Mutations at a nanobody interface with a TfoX N-terminal domain

An arginine stands among acidic residues on the surface of the target, a TfoX N-terminal domain-containing protein from Alphaproteobacteria. The binder is a nanobody of 115 residues. All structures and effects described here come from a computational model and remain unverified by experiment.

Target sequence: MSDLMETVLIERTRELIPDDNVEQKKMFGSTCFMVNGNMLICASKRGLMARVGKDQEAEALSKPHATPCRPAGRPMPGFIRVEPEGIESDKDLKSWVDLARNYVCALPPKQAKPRKSKSGKARP

Starting nanobody sequence: QVQLQESGGGLVQAGGSLRLSCAVSGIGFSSYRTYWYRQAPGKQRELVAIILRSGKTLYADSAKGRFTISRDNTKNTVYLQMDNLKPEDTAVYYCNAMAGSGKYWGQGTQVTVSS

This is the structural model for those sequences.
């Protein structure tokens, strides 16, 4: 996927997320969309990573072009990798956004560190 | 079914302008995402410009500042205004539309820029 096509994916994803409280962060060569401080979806040249949660994982994996997310070969439960072919249409991309939102929007908000920064991931 | 027809190509001197048109048939035109691609001889087809369903536009680096993609929903037509044309812009230009799960191509229009 070219740099332009990656930017297209990022913009398409932004447009399909209806939440007003969406924040973008650059993480590990990906653009990640955060809702209330919780990661929802990351977009990159390799396609999409969607946080669908463990309970929806079987449903998510039944969809075309979906695979378990395994960074460096390690399992990442509740996260799904979607190949670019699985998100070519906005209908398919929106279905992934909706599936991820079903889980992530039910999570408690994570605050930017007012007196306690986000903890576990900040480990040196 | 969706059909696309490009027009507006031709021969133009460097520094000149052309306006390409892509007439798109089918109900729901305003919900289509439309791309302009080009293919020069011996090269792979490359994305030049896109207009998203929202109307937001994006461009390849080679087209930024010189090309403008636009959409007229009353005429079911997508345009590519190409200004300050260079010999490197010589290619067959294709429009491509994405609607629902469908992906549709036109037959292409030749643009030739002489030095």

Numbering is sequential along each chain and follows no antibody scheme. The target's arginine, R12, lies on a helix that presents hydrophobic L4, M5 and V8, then T7 and the charged E11, R14 and E15 alongside and beyond them. A second stretch contributes the loop residues E88 and S89 and the helical D90 and K91. Each candidate is made from, and compared with, the incumbent, the best design up to that point.

The L58N variant is predicted to bind far less strongly. In the starting design, the binder's CDR2 residue L58 rests against T7, V8 and E11 of the target helix. With asparagine, the model finds no reliable pose. A short polar amide is presumably a poor replacement for leucine on this partly nonpolar surface.

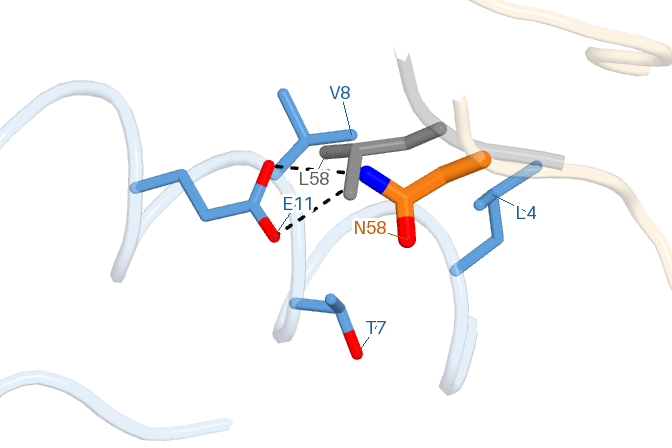
L58N near target L4, T7, V8 and E11, with the old side chain in gray, the new one in orange and target residues in blue. Dashes in these pictures mark polar contacts in a single prediction; the description keeps to bonds found in a majority of the models.

With L52E and G100N together, the interaction is predicted to suffer greatly. The binder's L52, in CDR2, lies against target E11 and E15, while G100, in CDR3, only grazes target S89. The variant cannot be placed with confidence. A carboxylate between glutamates could be repelled, but the effects of the two mutations cannot be separated.

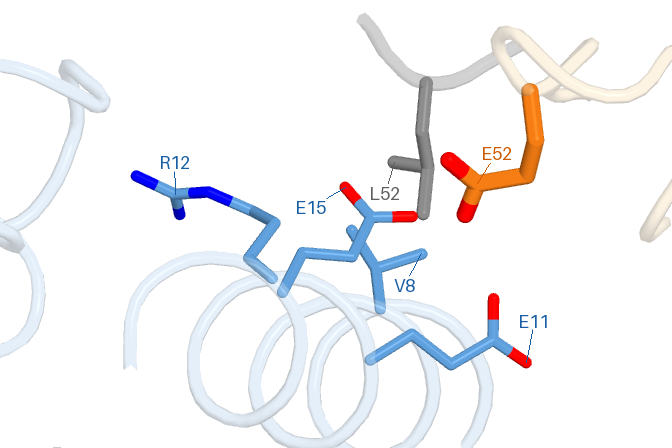
L52E with target V8, E11, R12 and E15.

The L58Q variant is expected to lose affinity. Glutamine is longer than asparagine and the penalty is smaller, but again no dependable pose emerges to replace leucine's contacts with target T7, V8 and E11. Both results suggest that this position needs a nonpolar side chain.

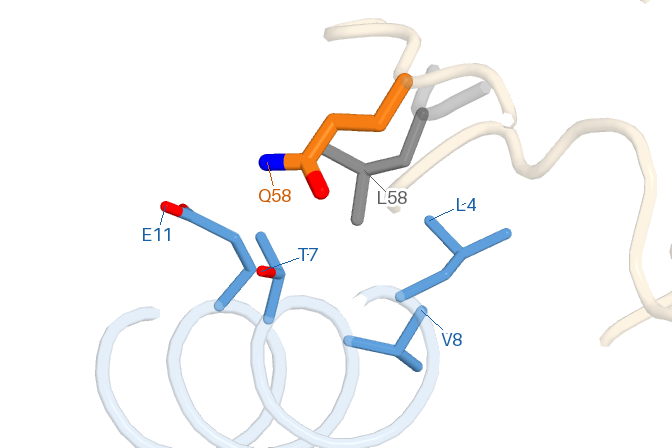
L58Q, laid onto the earlier design's pose, with target L4, T7, V8 and E11.

The L58I variant is computed to bind about as strongly as the incumbent. Isoleucine keeps the contacts with target V8 and E11 and gives up T7, while the binder's K103 settles against target E88, its salt-bridge partner. Hydrophobic character seems to matter more here than exact branching. The incumbent keeps L58.

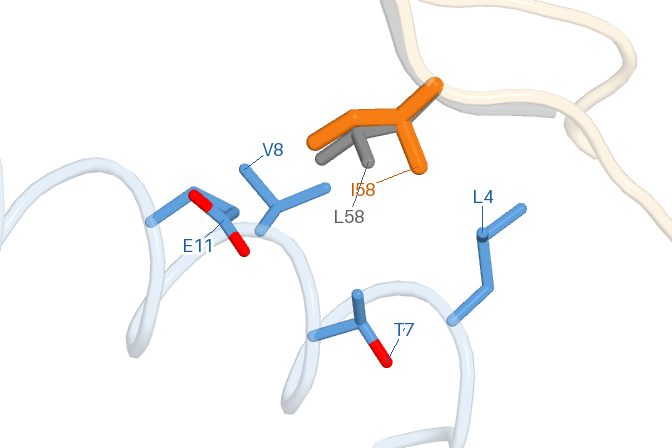
L58I with target L4, T7, V8 and E11.

The interaction between the target and the L52K variant is predicted to suffer severely. Lysine might appear to complement target E11 and E15, which leucine touches, yet the modelled pose becomes unreliable. Target R12 is also close, and a charge of either sign may be hard to accommodate among these mixed neighbours. The starting design remains the incumbent.

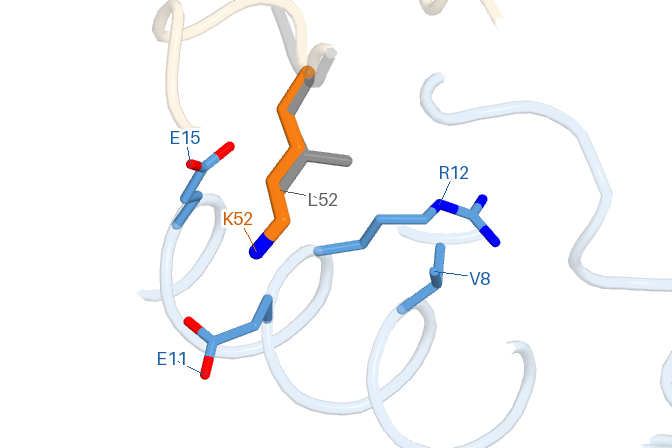
L52K, laid onto the earlier design's pose, with target V8, E11, R12 and E15.

The R53I variant is expected to gain affinity. The binder's R53, in CDR2, lies against target D90 and forms a salt bridge with it, whereas isoleucine hardly reaches it. Elsewhere, the binder's I50 gains contact with target L4. The binder's R33 also pairs with D90, so the bridge from R53 may be redundant, though the contacts do not fully explain the gain. R53I is carried forward.

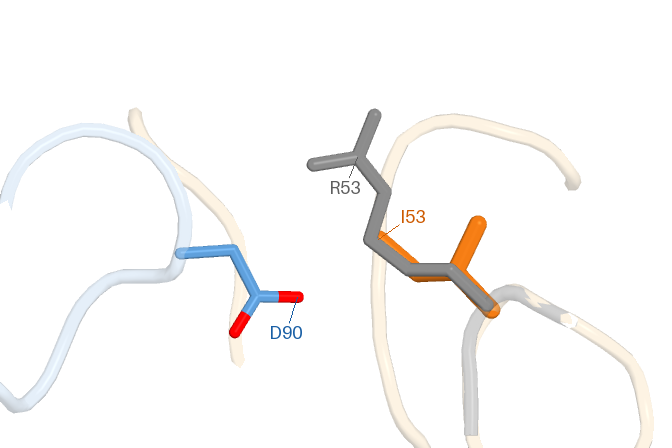
R53I with target D90.

The G100D variant is predicted to bind more strongly. In the incumbent, this CDR3 glycine has no persistent contact with the target. Aspartate lies against target K91 and hydrogen-bonds to its backbone. Carboxylates are good acceptors for backbone amides near the start of a helix, and this new anchor plausibly accounts for the gain. G100D joins R53I in the incumbent.

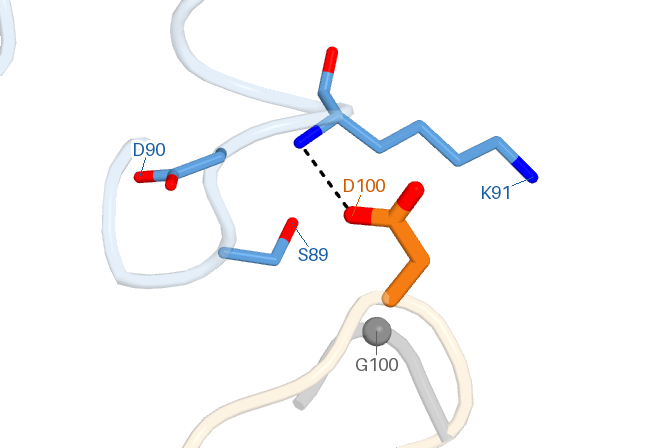
G100D with target S89, D90 and K91.

The interaction with the L52F variant is predicted to be much weaker. In this incumbent, leucine only brushes target V8, E11, R12 and E15. Phenylalanine presses more closely on V8, E11 and R12, while the binder's I50 loses target L4. The ring may be too bulky for the helix to sit as before, so closer local contact need not improve the whole interface. L52 stays.

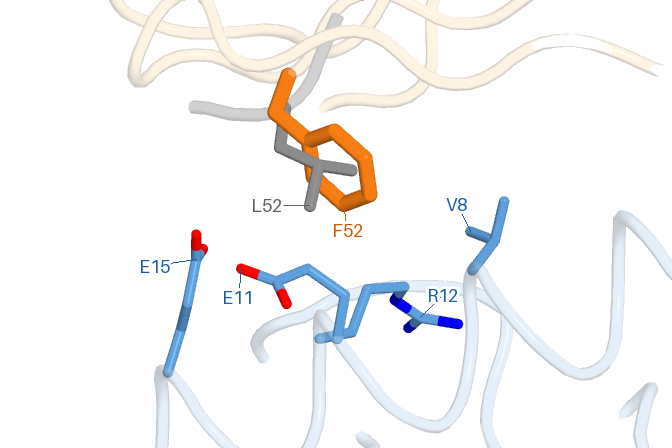
L52F with target V8, E11, R12 and E15.

The R33K variant is expected to lose affinity. The binder's R33, in CDR1, forms a salt bridge with target D90 and a hydrogen bond to the backbone of E88, but also lies against the like-charged R12. Lysine keeps the bridge and the awkward neighbour and moves against D90. The backbone bond disappears, as does the contact between binder I50 and target L4. Lysine may thus retain the cost of a positive charge with less to offset it. The incumbent keeps R33.

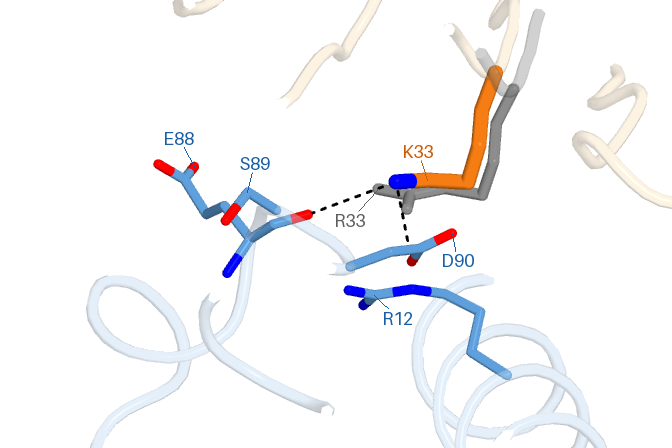
R33K with target R12, E88, S89 and D90.

The variant combining R33N and M98H is computed to bind more strongly. N33 hydrogen-bonds to target D90, giving up arginine's salt bridge and its bond to the E88 backbone but placing no positive charge beside R12. In CDR3, M98 rests on target E88, which H98 scarcely touches. The binder's Y35 gains contact with target V8 and its K103 with E88, while L58 loses T7. Relief of repulsion is a plausible explanation, although neither mutation can be credited alone. Both enter the incumbent.

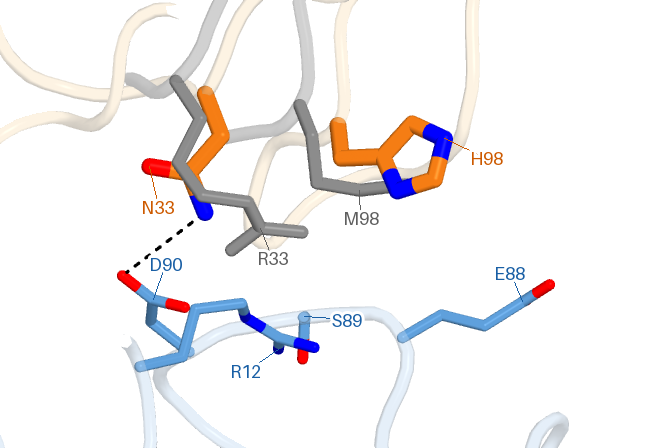
R33N and M98H with target R12, E88, S89 and D90.

The interaction between the target and the Y59K variant is predicted to be essentially unaffected. Tyrosine and lysine at this CDR2 position both make only glancing contact with target L4. Tolerance of so different a side chain suggests a peripheral position. The incumbent keeps Y59.

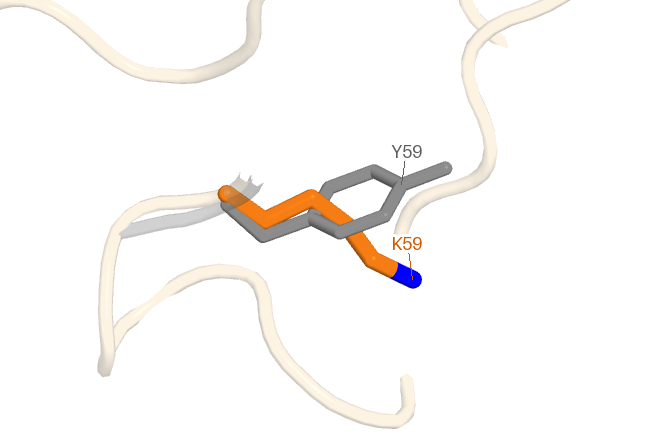
Y59K, with no target residue close enough to be drawn.

The A99N variant is expected to lose much of its affinity. Both side chains at this CDR3 position merely skim target S89. The binder's Y35 loses target V8, and L58 regains T7. These shifts do not readily explain so large a drop, though asparagine may disturb the loop that holds the neighbouring D100. A99 stays.

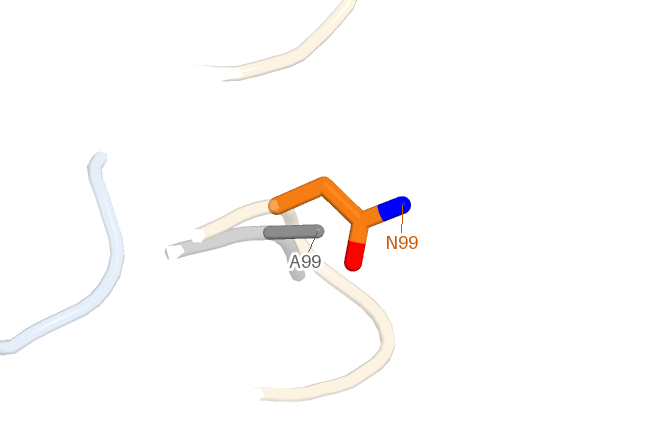
A99N, with no target residue near enough to appear.

The N33S variant is predicted to bind far less strongly. Asparagine's hydrogen bond to target D90 is lost, and serine makes no lasting contact in its place. The binder's L52 also loses contact with target R12. Serine can donate a hydrogen bond, but it appears too short to do so here.

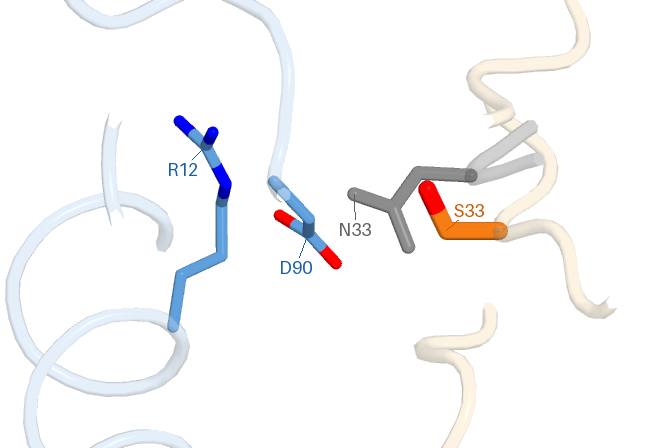
N33S with target R12 and D90.

With N33D, the modelled interaction suffers greatly. Aspartate has nearly the shape of asparagine and forms a salt bridge with target R12, but it replaces the hydrogen bond to D90 with a close approach of like charges. The repulsion and the lost donor seem to outweigh the new bridge. Between R12 and D90, either charge meets an unfavorable neighbour, and the incumbent keeps N33.

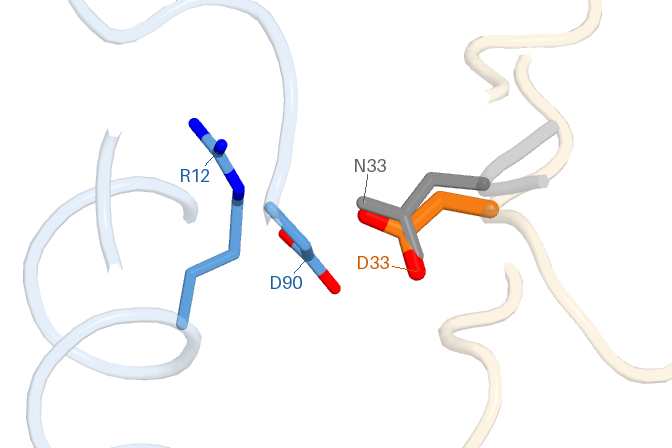
N33D with target R12 and D90.

The I50N variant is expected to keep roughly the incumbent's affinity. In CDR2, isoleucine touches target L4 and V8, and asparagine retains only V8. Meanwhile the binder's L58 regains target T7, and K56 no longer sits close to the like-charged R14. These changes may compensate, or the contact between I50 and L4 may simply count for little. I50 is retained.

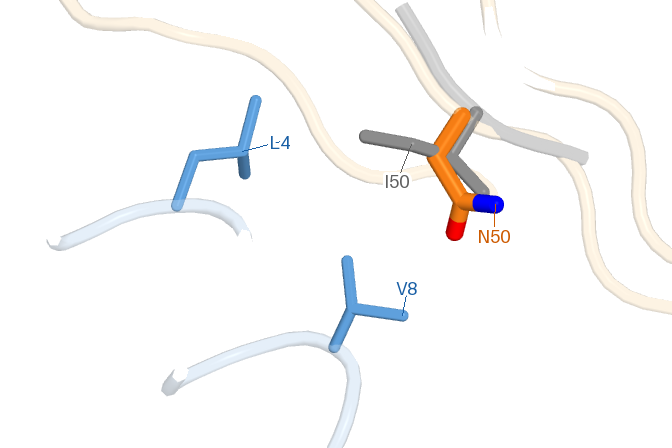
I50N with target L4 and V8.

The variant with N33H and Y35L is computed to bind much less strongly. Histidine preserves the hydrogen bond to target D90 and also leans against it. In CDR1, Y35 covers target M5 and V8, whereas leucine makes only faint contact with M5. The binder's I50 loses target L4, and L58 regains T7. Lost cover of the hydrophobic patch is a likely contributor, but the bulk of histidine could also be responsible. Neither mutation is kept.

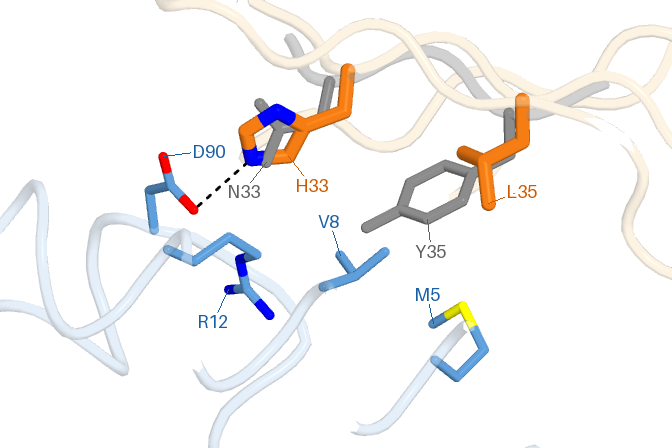
N33H and Y35L with target M5, V8, R12 and D90.

With G28T and N33Y together, the interaction is predicted to weaken sharply. CDR1 position 28 makes no sustained contact as glycine or threonine. Y33 trades the hydrogen bond to target D90 for bonds to R12 and the E88 backbone, and lies against R12 and D90. Along the helix, the binder's Y35 loses target V8, and L58 loses E11 while gaining T7. The large ring may shift the binder on the helix, although threonine could also alter the loop. The incumbent is unchanged.

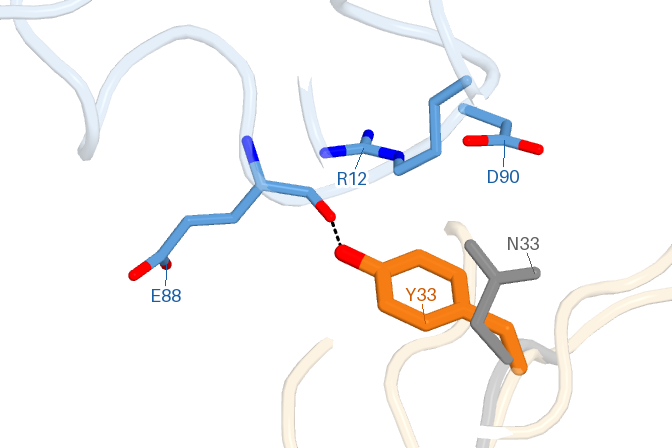
N33Y with target R12, E88 and D90.

The S54D variant is expected to lose a great deal of affinity. The binder's S54, in CDR2, hydrogen-bonds to target E15, and with aspartate the model yields no trustworthy pose. Exchanging a hydroxyl donor for a carboxylate presumably turns that bond into repulsion. S54 stays.

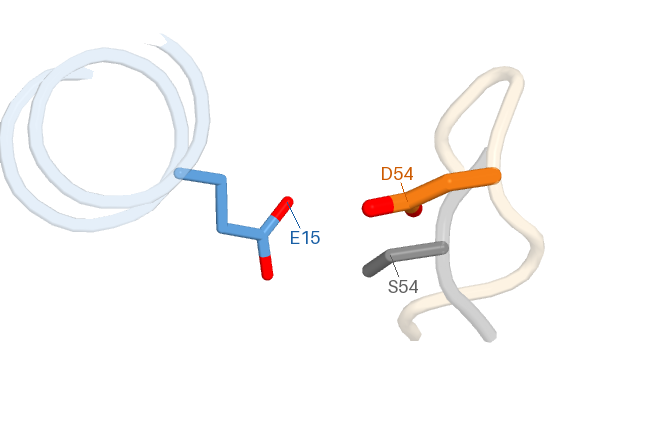
S54D with target E15.

The best design overall carries R33N, R53I, M98H and G100D. It has a confidently modelled interface and is predicted to bind far more strongly than the starting nanobody.

Final nanobody sequence: QVQLQESGGGLVQAGGSLRLSCAVSGIGFSSYNTYWYRQAPGKQRELVAIILISGKTLYADSAKGRFTISRDNTKNTVYLQMDNLKPEDTAVYYCNAHADSGKYWGQGTQVTVSS

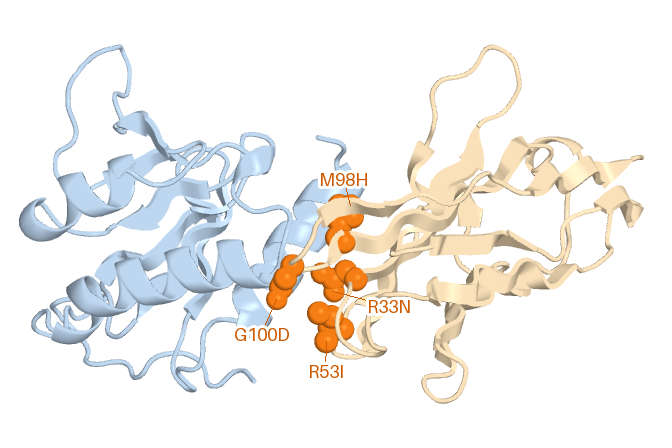
The final complex, with the target in pale blue, the binder in pale orange and side chains that differ from the start as orange spheres.

The predictions favor a binder that covers the target's L4, M5 and V8 with largely nonpolar side chains, supplied here by Y35, framework L47, I50 and L58. Binder position 58 accepts leucine or isoleucine but not the amides tried, while position 50 tolerates asparagine and position 59 lysine. Position 52, against target R12, does best with leucine rather than a charged or aromatic residue.

Around this patch, the predictions favor well-matched polar partners: a neutral, medium-sized donor such as N33 for target D90, the hydroxyl of S54 for E15, D100 beside K91, and the salt bridges from K56 to E11 and from K103 to E88, although those lysines are not themselves varied. Binder position 53 does better as isoleucine than as arginine, and position 99 as alanine than as asparagine. The main things to avoid, by these predictions, are an acidic side chain facing target E15 or D90, added bulk at binder position 52, and a salt bridge that brings a like-charged neighbour with it.